# Fitting an antibody to a DUF6957 protein

Charged and oily groups lie side by side at this site on a bacterial DUF6957 domain-containing protein. A binder has to cover aromatic rings and leucines while offering partners to nearby arginines, carboxylates and backbone groups that would otherwise bond to water.

Target sequence: MKELHEITDLLYGDGKPMSGSKVGQDEAVRIVRERHPYAEYCLVSNWRWLDLDVTQEQRDELVRTNRQPVVIYAHTVIYDSQRKWDVGDFVRTSYLHKFEDDFIFQTLNTIYILIGDGIRTKTSLENLGRIF

Starting antibody Fv: VH: QVQLVQSGAEVKKPGASVKVSCKASGYTFTYYFINWMRQAPGQGLEWMGWIYPLNGKATYADKFQGRVTFTLDTSISTAYMELSRLRSDDTAVYYCARGAGLSPSSLLYWGQGTLVTVSS VL: DVVMTQSPLSLPVTLGQPASISCRSSQSLLDLVGITYLHWYLQKPGQSPQLLIYLASYRESGVPDRFSGSGSGTDFTLKISRVEAEDVGVYYCMQNLNYRFTFGQGTKLEIK

Here is the predicted structure of the unmutated complex.
């Protein structure tokens, strides 16, 4: 079924390789805590950068609020400073606010630290909501 | 094709336990959450919780916390729901369901239901 | 928990006429990326529930186009443009915001 392949491909399929943190977890956390001392953060691995197909109206609203139509899905949470997620949980982020140093994925609420390499692909809000 | 086949009807006395099975086929069992619902005669649907077969993590609705346990046998692609300390108001049809996606999402595939009767 | 309230609870309809079912949630079902976690099910007599509409407005594969869903935030509507005999059963709305599920009370649709 076409929809089943889209779901499987989104989470497990091919995409564009994308680098994450090249430093160790402790060093990555130290950098983030130094730059953003009051931010909550979440370390993730086996992550996917999801570019979202959005309407022009949606894009305009994101720009107005300093956001971009991108989210991360990560198969593995390593650590969550809020203790909202357990080790080994999956997570899907809200929209990207700012991306620094190829591993610091900032939303308006939480910084996601991208450990190791990941995959970049494109999807729709419908597919995202149907899967997550 | 995706199928969820549940165990047969059960008659229980108050205070006993019941264990309902849900055998899955047609998909990768560990990729998808299994949800459990129930429906008392003439009543609406009520969510009991879900279990994630990949890691065995379960979440229970507050009403059932402490009385329900979800377990798995991944070698036969089967989920189980056990409800203990049964009362007459636990008489219901119990359903398992799988979401459309890889997380607890819209409930697309449903088992045929298992009637559990608790006689006073 | 999020409370889902349906109206009407009983809906007798003349064959071929439109039908409309309302569902209200105690809190917004919209998440931070703009996804609305509201779904509609039909349970035909003696059967398991079947998914009709997901994410407020998307029709599941195989569902006739006479079914449509609309709404946002806390107020949602399922419409049937022309009721057929096979539409008899109980309709439920359901939310799964934050991975916890609650159902509306159900709306029983009957042909009068």
């Amino acid at each position: 079924m076409k929809e089943l392949h889209e779901i499987t491909d989104l989470l497990y399929g091919d995409g564009k390789p994308m680098s994450g943190s090249k430093v160790g977890q402790d060093e990555a956390v130290r950098i983030v805590r130094e730059r953003h001392p009051y931010a909550e953060y979440c370390l993730v691995s086996n992550w996917r950068w999801l570019d979202l197909d959005v309407t022009q109206e949606q894009r305009d609203e994101l720009v107005r609020t300093n956001r971009q139509p991108v989210v991360i899905y990560a198969h593995t949470v390593i650590y969550d400073s809020q203790r909202k997620w357990d080790v080994g949980d999956f997570v899907r982020t809200s929209y990207l606010h700012k991306f620094e140093d190829d591993f610091i994925f900032q939303t308006l609420n939480t910084i996601y630290i991208l450990i190791g390499d990941g995959i970049r692909t494109k999807t729709s809000l419908e597919n995202l909501g149907r899967i997550f | 094709q995706v199928q969820l086949v549940q165990s047969g009807a059960e008659v229980k006395k108050p205070g006993a336990s019941v264990k309902v099975s849900c055998k899955a086929s047609g998909y990768t069992f560990t990729y998808y959450f299994i949800n459990w619902m129930r429906q008392a005669p003439g009543q609406g649907l009520e969510w009991m919780g879900w279990i994630y077969p990949l890691n065995g993590k379960a979440t229970y609705a507050d009403k059932f916390q402490g009385r329900v346990t979800f377990t798995l046998d991944t070698s036969i692609s089967t989920a189980y729901m056990e409800l203990s300390r049964l009362r007459s108001d636990d008489t219901a049809v119990y359903y398992c369901a799988r979401g459309a996606g890889l997380s607890p999402s819209s409930l697309l595939y449903w088992g045929q239901g298992t009637l559990v009767t608790v006689s006073s | 928990d999020v409370v889902m309230t349906q109206s009407p609870l009983s809906l007798p309809v003349t064959l071929g006429q439109p039908a409309s079912i309302s569902c209200r949630s105690s809190q917004s079902l919209l998440d931070l990326v703009g996804i609305t976690y509201l779904h509609w099910y039909l349970q035909k007599p003696g059967q398991s529930p079947q998914l009709l509409i997901y994410l407020a407005s998307y029709r599941e594969s195989g569902v006739p186009d006479r079914f449509s869903g609309s709404g946002s935030g806390t107020d949602f509507t399922l419409k049937i443009s022309r009721v057929e005999a096979e539409d008899v059963g109980v309709y439920y709305c359901m939310q799964n915001l934050n991975y916890r599920f609650t159902f509306g009370q159900g709306t029983k649709l009957e042909i009068k």

Residues are numbered sequentially along each chain. Each round makes one substitution in the baseline, the best design so far. All structures and outcomes here are computed predictions, untested by experiment.

## The CDR-H3 backbone

One would expect the heavy-chain S103V variant to bind far more weakly than the baseline. Ser103 packs against target Phe132 and shares a backbone-to-backbone hydrogen bond with target Ile131. With valine, no reliable complex emerges, perhaps because its branched side chain crowds this close approach.

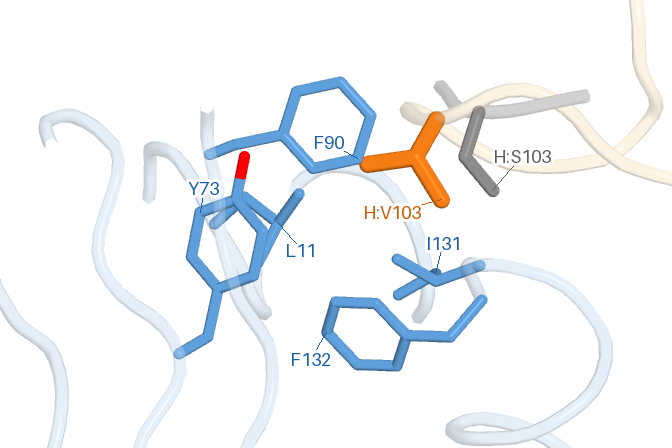
Heavy-chain S103V, with the old side chain gray, the new one orange, and target residues including Phe90, Ile131 and Phe132 blue. Throughout, dashed lines are the polar contacts of just the one model drawn; only those that persist from model to model count as bonds in the text.

## The light-chain face

Should light-chain Y58K be made, predicted recognition of the target deteriorates sharply. Tyr58, in CDR-L2, rests against target Glu126. Lysine could in principle pair with that glutamate, but the variant has no dependable placement, suggesting that the ring's packing matters more than an opposite charge.

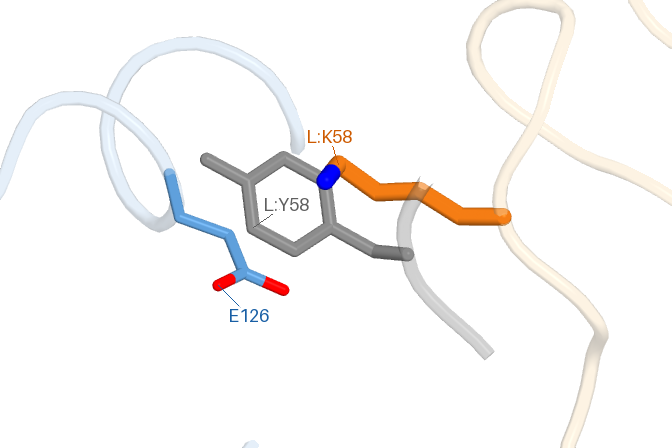
Light-chain Y58K beside target Glu126.

If light-chain L55V is introduced, binding is predicted to weaken. Leu55, also in CDR-L2, lies against Glu126 and Gly129 on a target helix. The shorter valine may fail to reach them, although its position is uncertain.

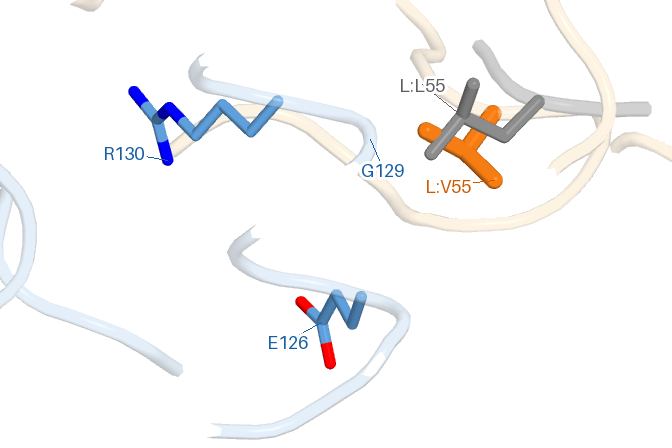
Light-chain L55V with target Glu126, Gly129 and Arg130.

One would expect light-chain Y99F to bind about as tightly as the baseline. In CDR-L3, tyrosine touches target Trp85, while phenylalanine touches target Trp85, Phe90 and Phe132. The hydroxyl seems dispensable, but the extra contacts bring no clear gain, so tyrosine stays.

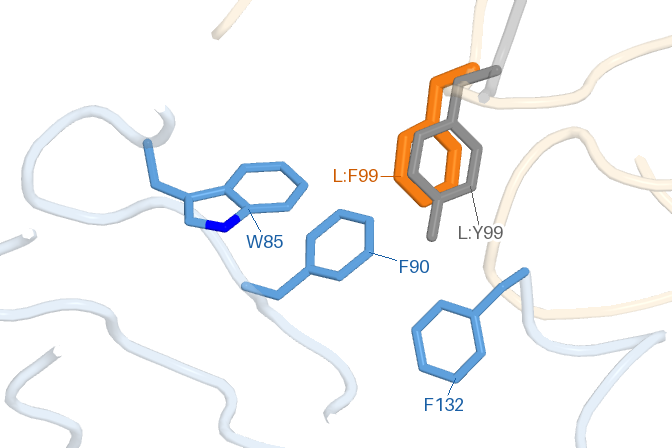
Light-chain Y99F among target Trp85, Phe90 and Phe132.

Should light-chain E60D be made, modelled recognition falls steeply. Glu60, in CDR-L2, forms a salt bridge with target Arg130 despite sitting near the like-charged target Glu3. Aspartate keeps the charge but is one carbon shorter. Its contacts cannot be assigned with confidence, though lost reach is a plausible explanation.

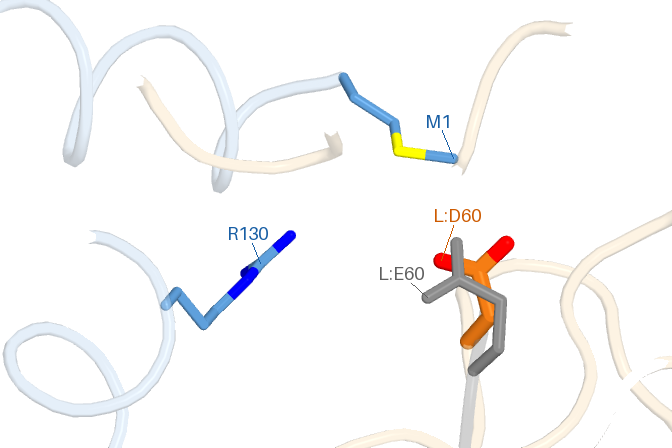
Light-chain E60D with target Met1 and Arg130.

If light-chain L55F is introduced, predicted binding weakens greatly. Leucine's fit against target Glu126 and Gly129 gives way to an uncertain complex. A rigid ring may be too bulky this close to the helix.

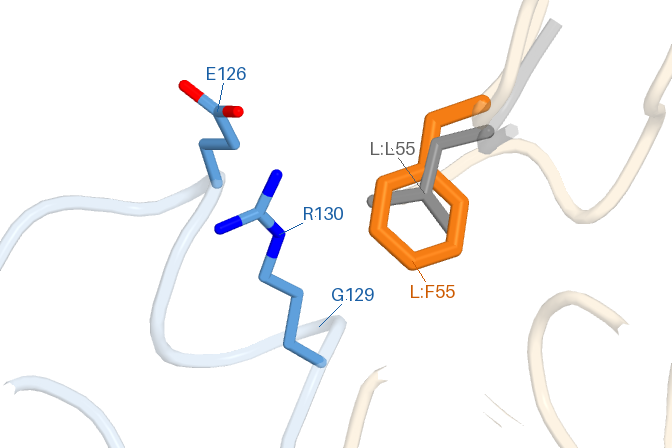
Light-chain L55F beside target Glu126, Gly129 and Arg130.

One would expect light-chain Y58H to bind more weakly than the baseline. Histidine retains a ring, but a smaller, more polar one that may not reproduce tyrosine's packing against target Glu126. The modelled arrangement is too doubtful to confirm this.

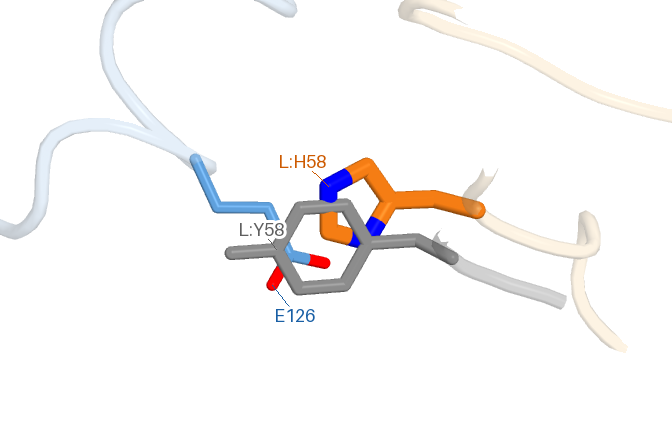
Light-chain Y58H next to target Glu126.

Should light-chain L55A be made, recognition is predicted to deteriorate. No trustworthy complex results, and a lone methyl probably cannot replace leucine against target Glu126 and Gly129. With smaller and larger replacements both losing ground, this position appears to select for shape.

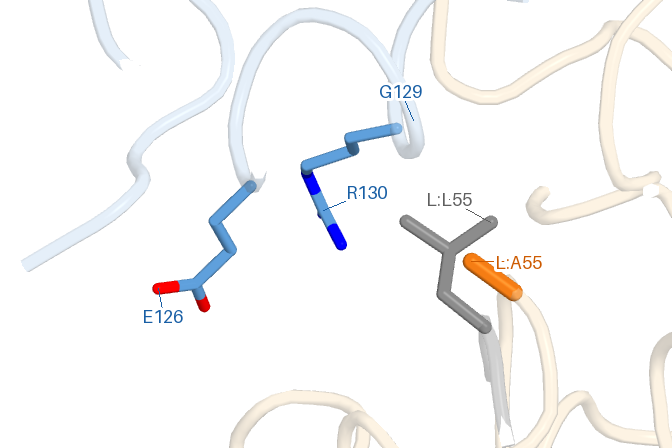
Light-chain L55A with target Glu126, Gly129 and Arg130.

If light-chain V33Y is introduced, computed binding becomes far weaker. Val33, in CDR-L1, nestles against target Ser94 and Tyr95, and its backbone hydrogen-bonds to the latter. The variant cannot be placed reliably, possibly because tyrosine overfills the space and displaces the loop.

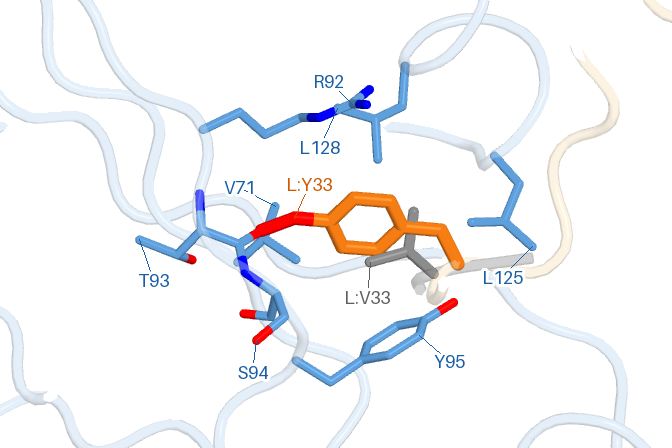
Light-chain V33Y among target residues including Arg92, Ser94, Tyr95 and Leu125.

## The heavy-chain loops

One would expect heavy-chain L102G to bind more tightly than the baseline. This CDR-H3 leucine only grazes target Leu11 and Ile131, and glycine likewise just brushes target Leu11 and Tyr12. Nearby, however, heavy-chain Pro104 gains contact with target Phe90. Removing an underused side chain may let the loop settle closer. L102G joins the baseline.

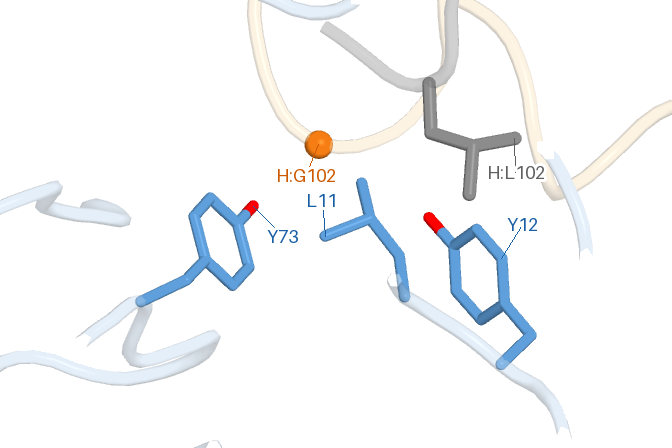
Heavy-chain L102G near target Leu11, Tyr12 and Tyr73, with the old binder laid onto the new pose.

Should heavy-chain A100V be made, predicted recognition continues essentially unaltered. In CDR-H3, alanine scarcely reaches target Arg130, whereas valine packs against both it and target Ile7. Heavy-chain Tyr109 meets target Leu4, and light-chain Tyr37 meets target Gly129. A hydrogen bond to the target's Phe132 backbone passes from light-chain Tyr37 to light-chain Asn96. These contacts do not explain the lack of gain, and alanine stays.

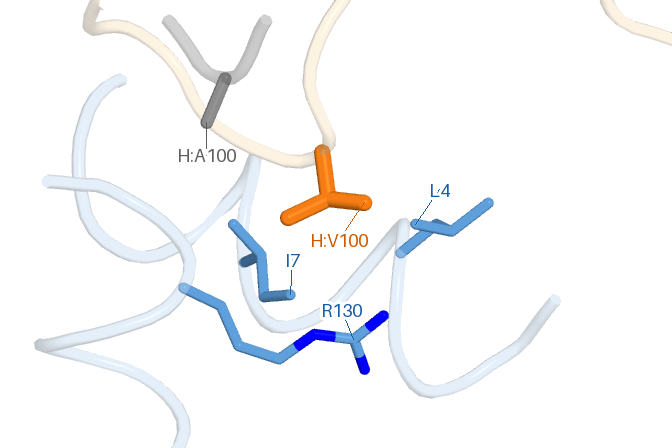
Heavy-chain A100V near target Leu4, Ile7 and Arg130, with the old binder laid onto the new pose.

If heavy-chain Y31L is introduced, binding is expected to stay about the same. In CDR-H1, leucine preserves tyrosine's packing and backbone hydrogen bond with target Tyr12 but loses contact with target Thr8. New packing elsewhere, including light-chain Tyr99 against target Phe132, may compensate. The baseline keeps tyrosine.

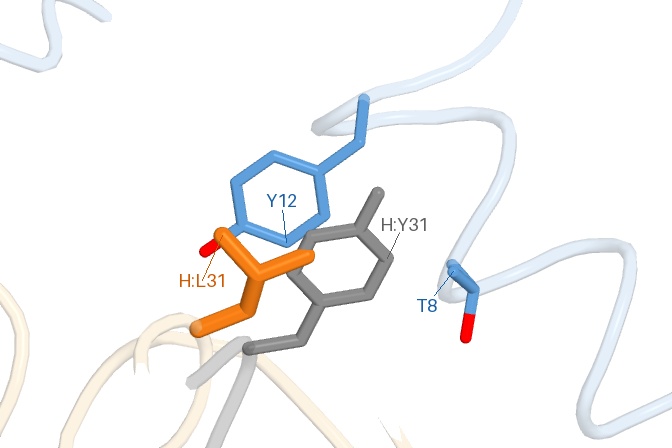
Heavy-chain Y31L beside target Thr8 and Tyr12.

One would expect heavy-chain S103G to bind more tightly than the baseline. Going into this round, Ser103 touches target Phe90 and Phe132 and uses its side chain to hydrogen-bond to the target's Ile131 backbone. Glycine gives up that packing and bonds to Ile131 backbone to backbone. Heavy-chain Ser105 now touches target Phe132, light-chain Val33 reaches target Leu125, and light-chain Asn96 replaces light-chain Tyr37 in bonding to the Phe132 backbone. Together with the valine result, this suggests that backbone access matters more here than side-chain bulk. S103G is carried forward.

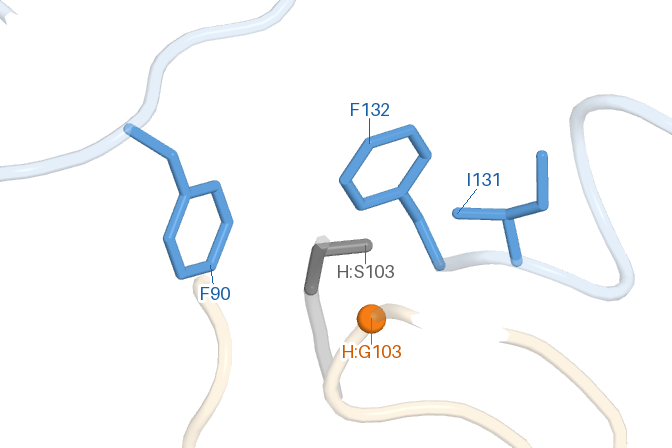
Heavy-chain S103G with target Phe90, Ile131 and Phe132.

Should heavy-chain A100R be made, modelled recognition deteriorates. Alanine now rests against target Arg130. Arginine keeps that contact and adds a salt bridge to target Glu3, but puts its positive charge beside Arg130's. Hydrogen bonds also shift: light-chain Tyr54 switches from target Glu126 to Arg130, light-chain Tyr37 gains target Arg92, and heavy-chain Tyr32 loses target Thr8. Repulsion and rearrangement may outweigh the new bridge, and alanine remains.

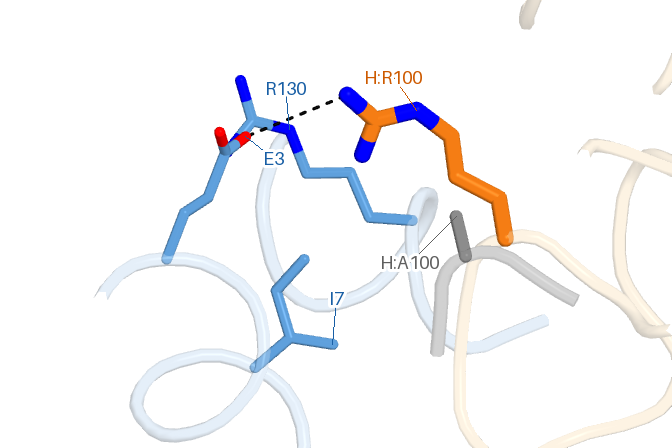
Heavy-chain A100R among target Glu3, Ile7 and Arg130.

## CDR-L1 and its neighboring target loop

If light-chain L32D is introduced, binding is predicted to improve. Leucine simply leans on target Ser94. Aspartate retains that contact and forms a salt bridge with target Arg92, which light-chain Val33 now touches too. With light-chain Asp31 also paired to this arginine, a second carboxylate seems to suit the polar surroundings better than a hydrocarbon. L32D is kept.

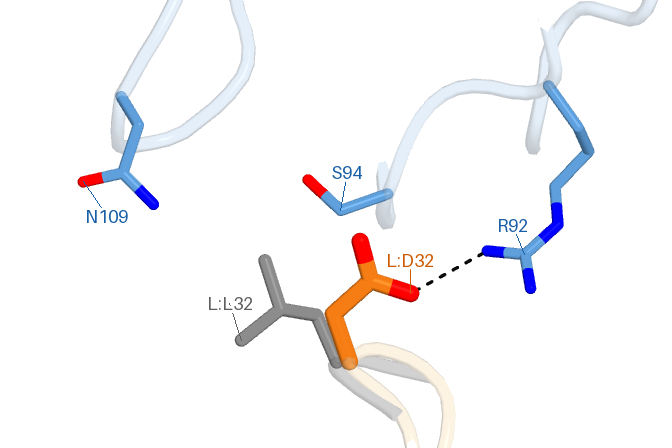
Light-chain L32D with target Arg92, Ser94 and Asn109.

## The whole interface

The best design of the series combines heavy-chain L102G and S103G with light-chain L32D, and is predicted to bind far better than the start.

Its sequence: VH: QVQLVQSGAEVKKPGASVKVSCKASGYTFTYYFINWMRQAPGQGLEWMGWIYPLNGKATYADKFQGRVTFTLDTSISTAYMELSRLRSDDTAVYYCARGAGGGPSSLLYWGQGTLVTVSS VL: DVVMTQSPLSLPVTLGQPASISCRSSQSLLDDVGITYLHWYLQKPGQSPQLLIYLASYRESGVPDRFSGSGSGTDFTLKISRVEAEDVGVYYCMQNLNYRFTFGQGTKLEIK

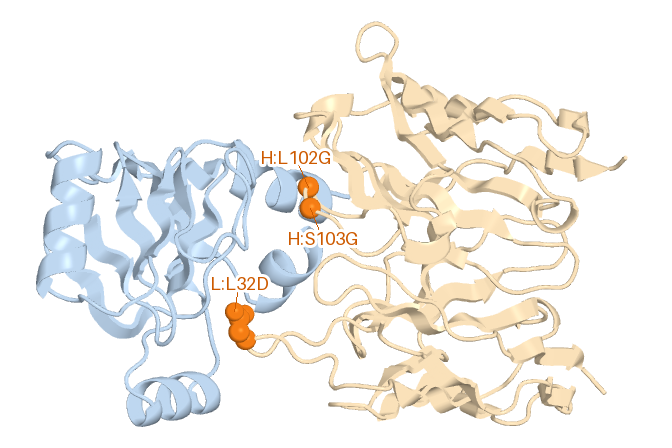
The final complex, with the target pale blue, the binder pale orange, and side chains that differ from the start as orange spheres.

The predictions favor acidic partners for the target's arginines: light-chain Asp31 and Asp32 for Arg92, and the longer light-chain Glu60 for Arg130. In CDR-H3, they favor glycine at heavy-chain positions 102 and 103, with the backbones of heavy-chain Gly101 and Gly103 bonding to target Arg130 and Ile131.

Around these polar contacts, the preferred packing comes from a compact valine at light-chain position 33, leucine at 55 and tyrosine at 58. There is more latitude at light-chain position 99, which accepts phenylalanine, and at heavy-chain positions 31 and 100, which accept leucine and valine respectively.

The predictions argue against large rings at light-chain positions 33 and 55, shorter side chains at 55 and 60, and lysine or histidine at 58. On the heavy chain, they disfavor a branched valine at 103 and an arginine at 100, next to the target's own Arg130.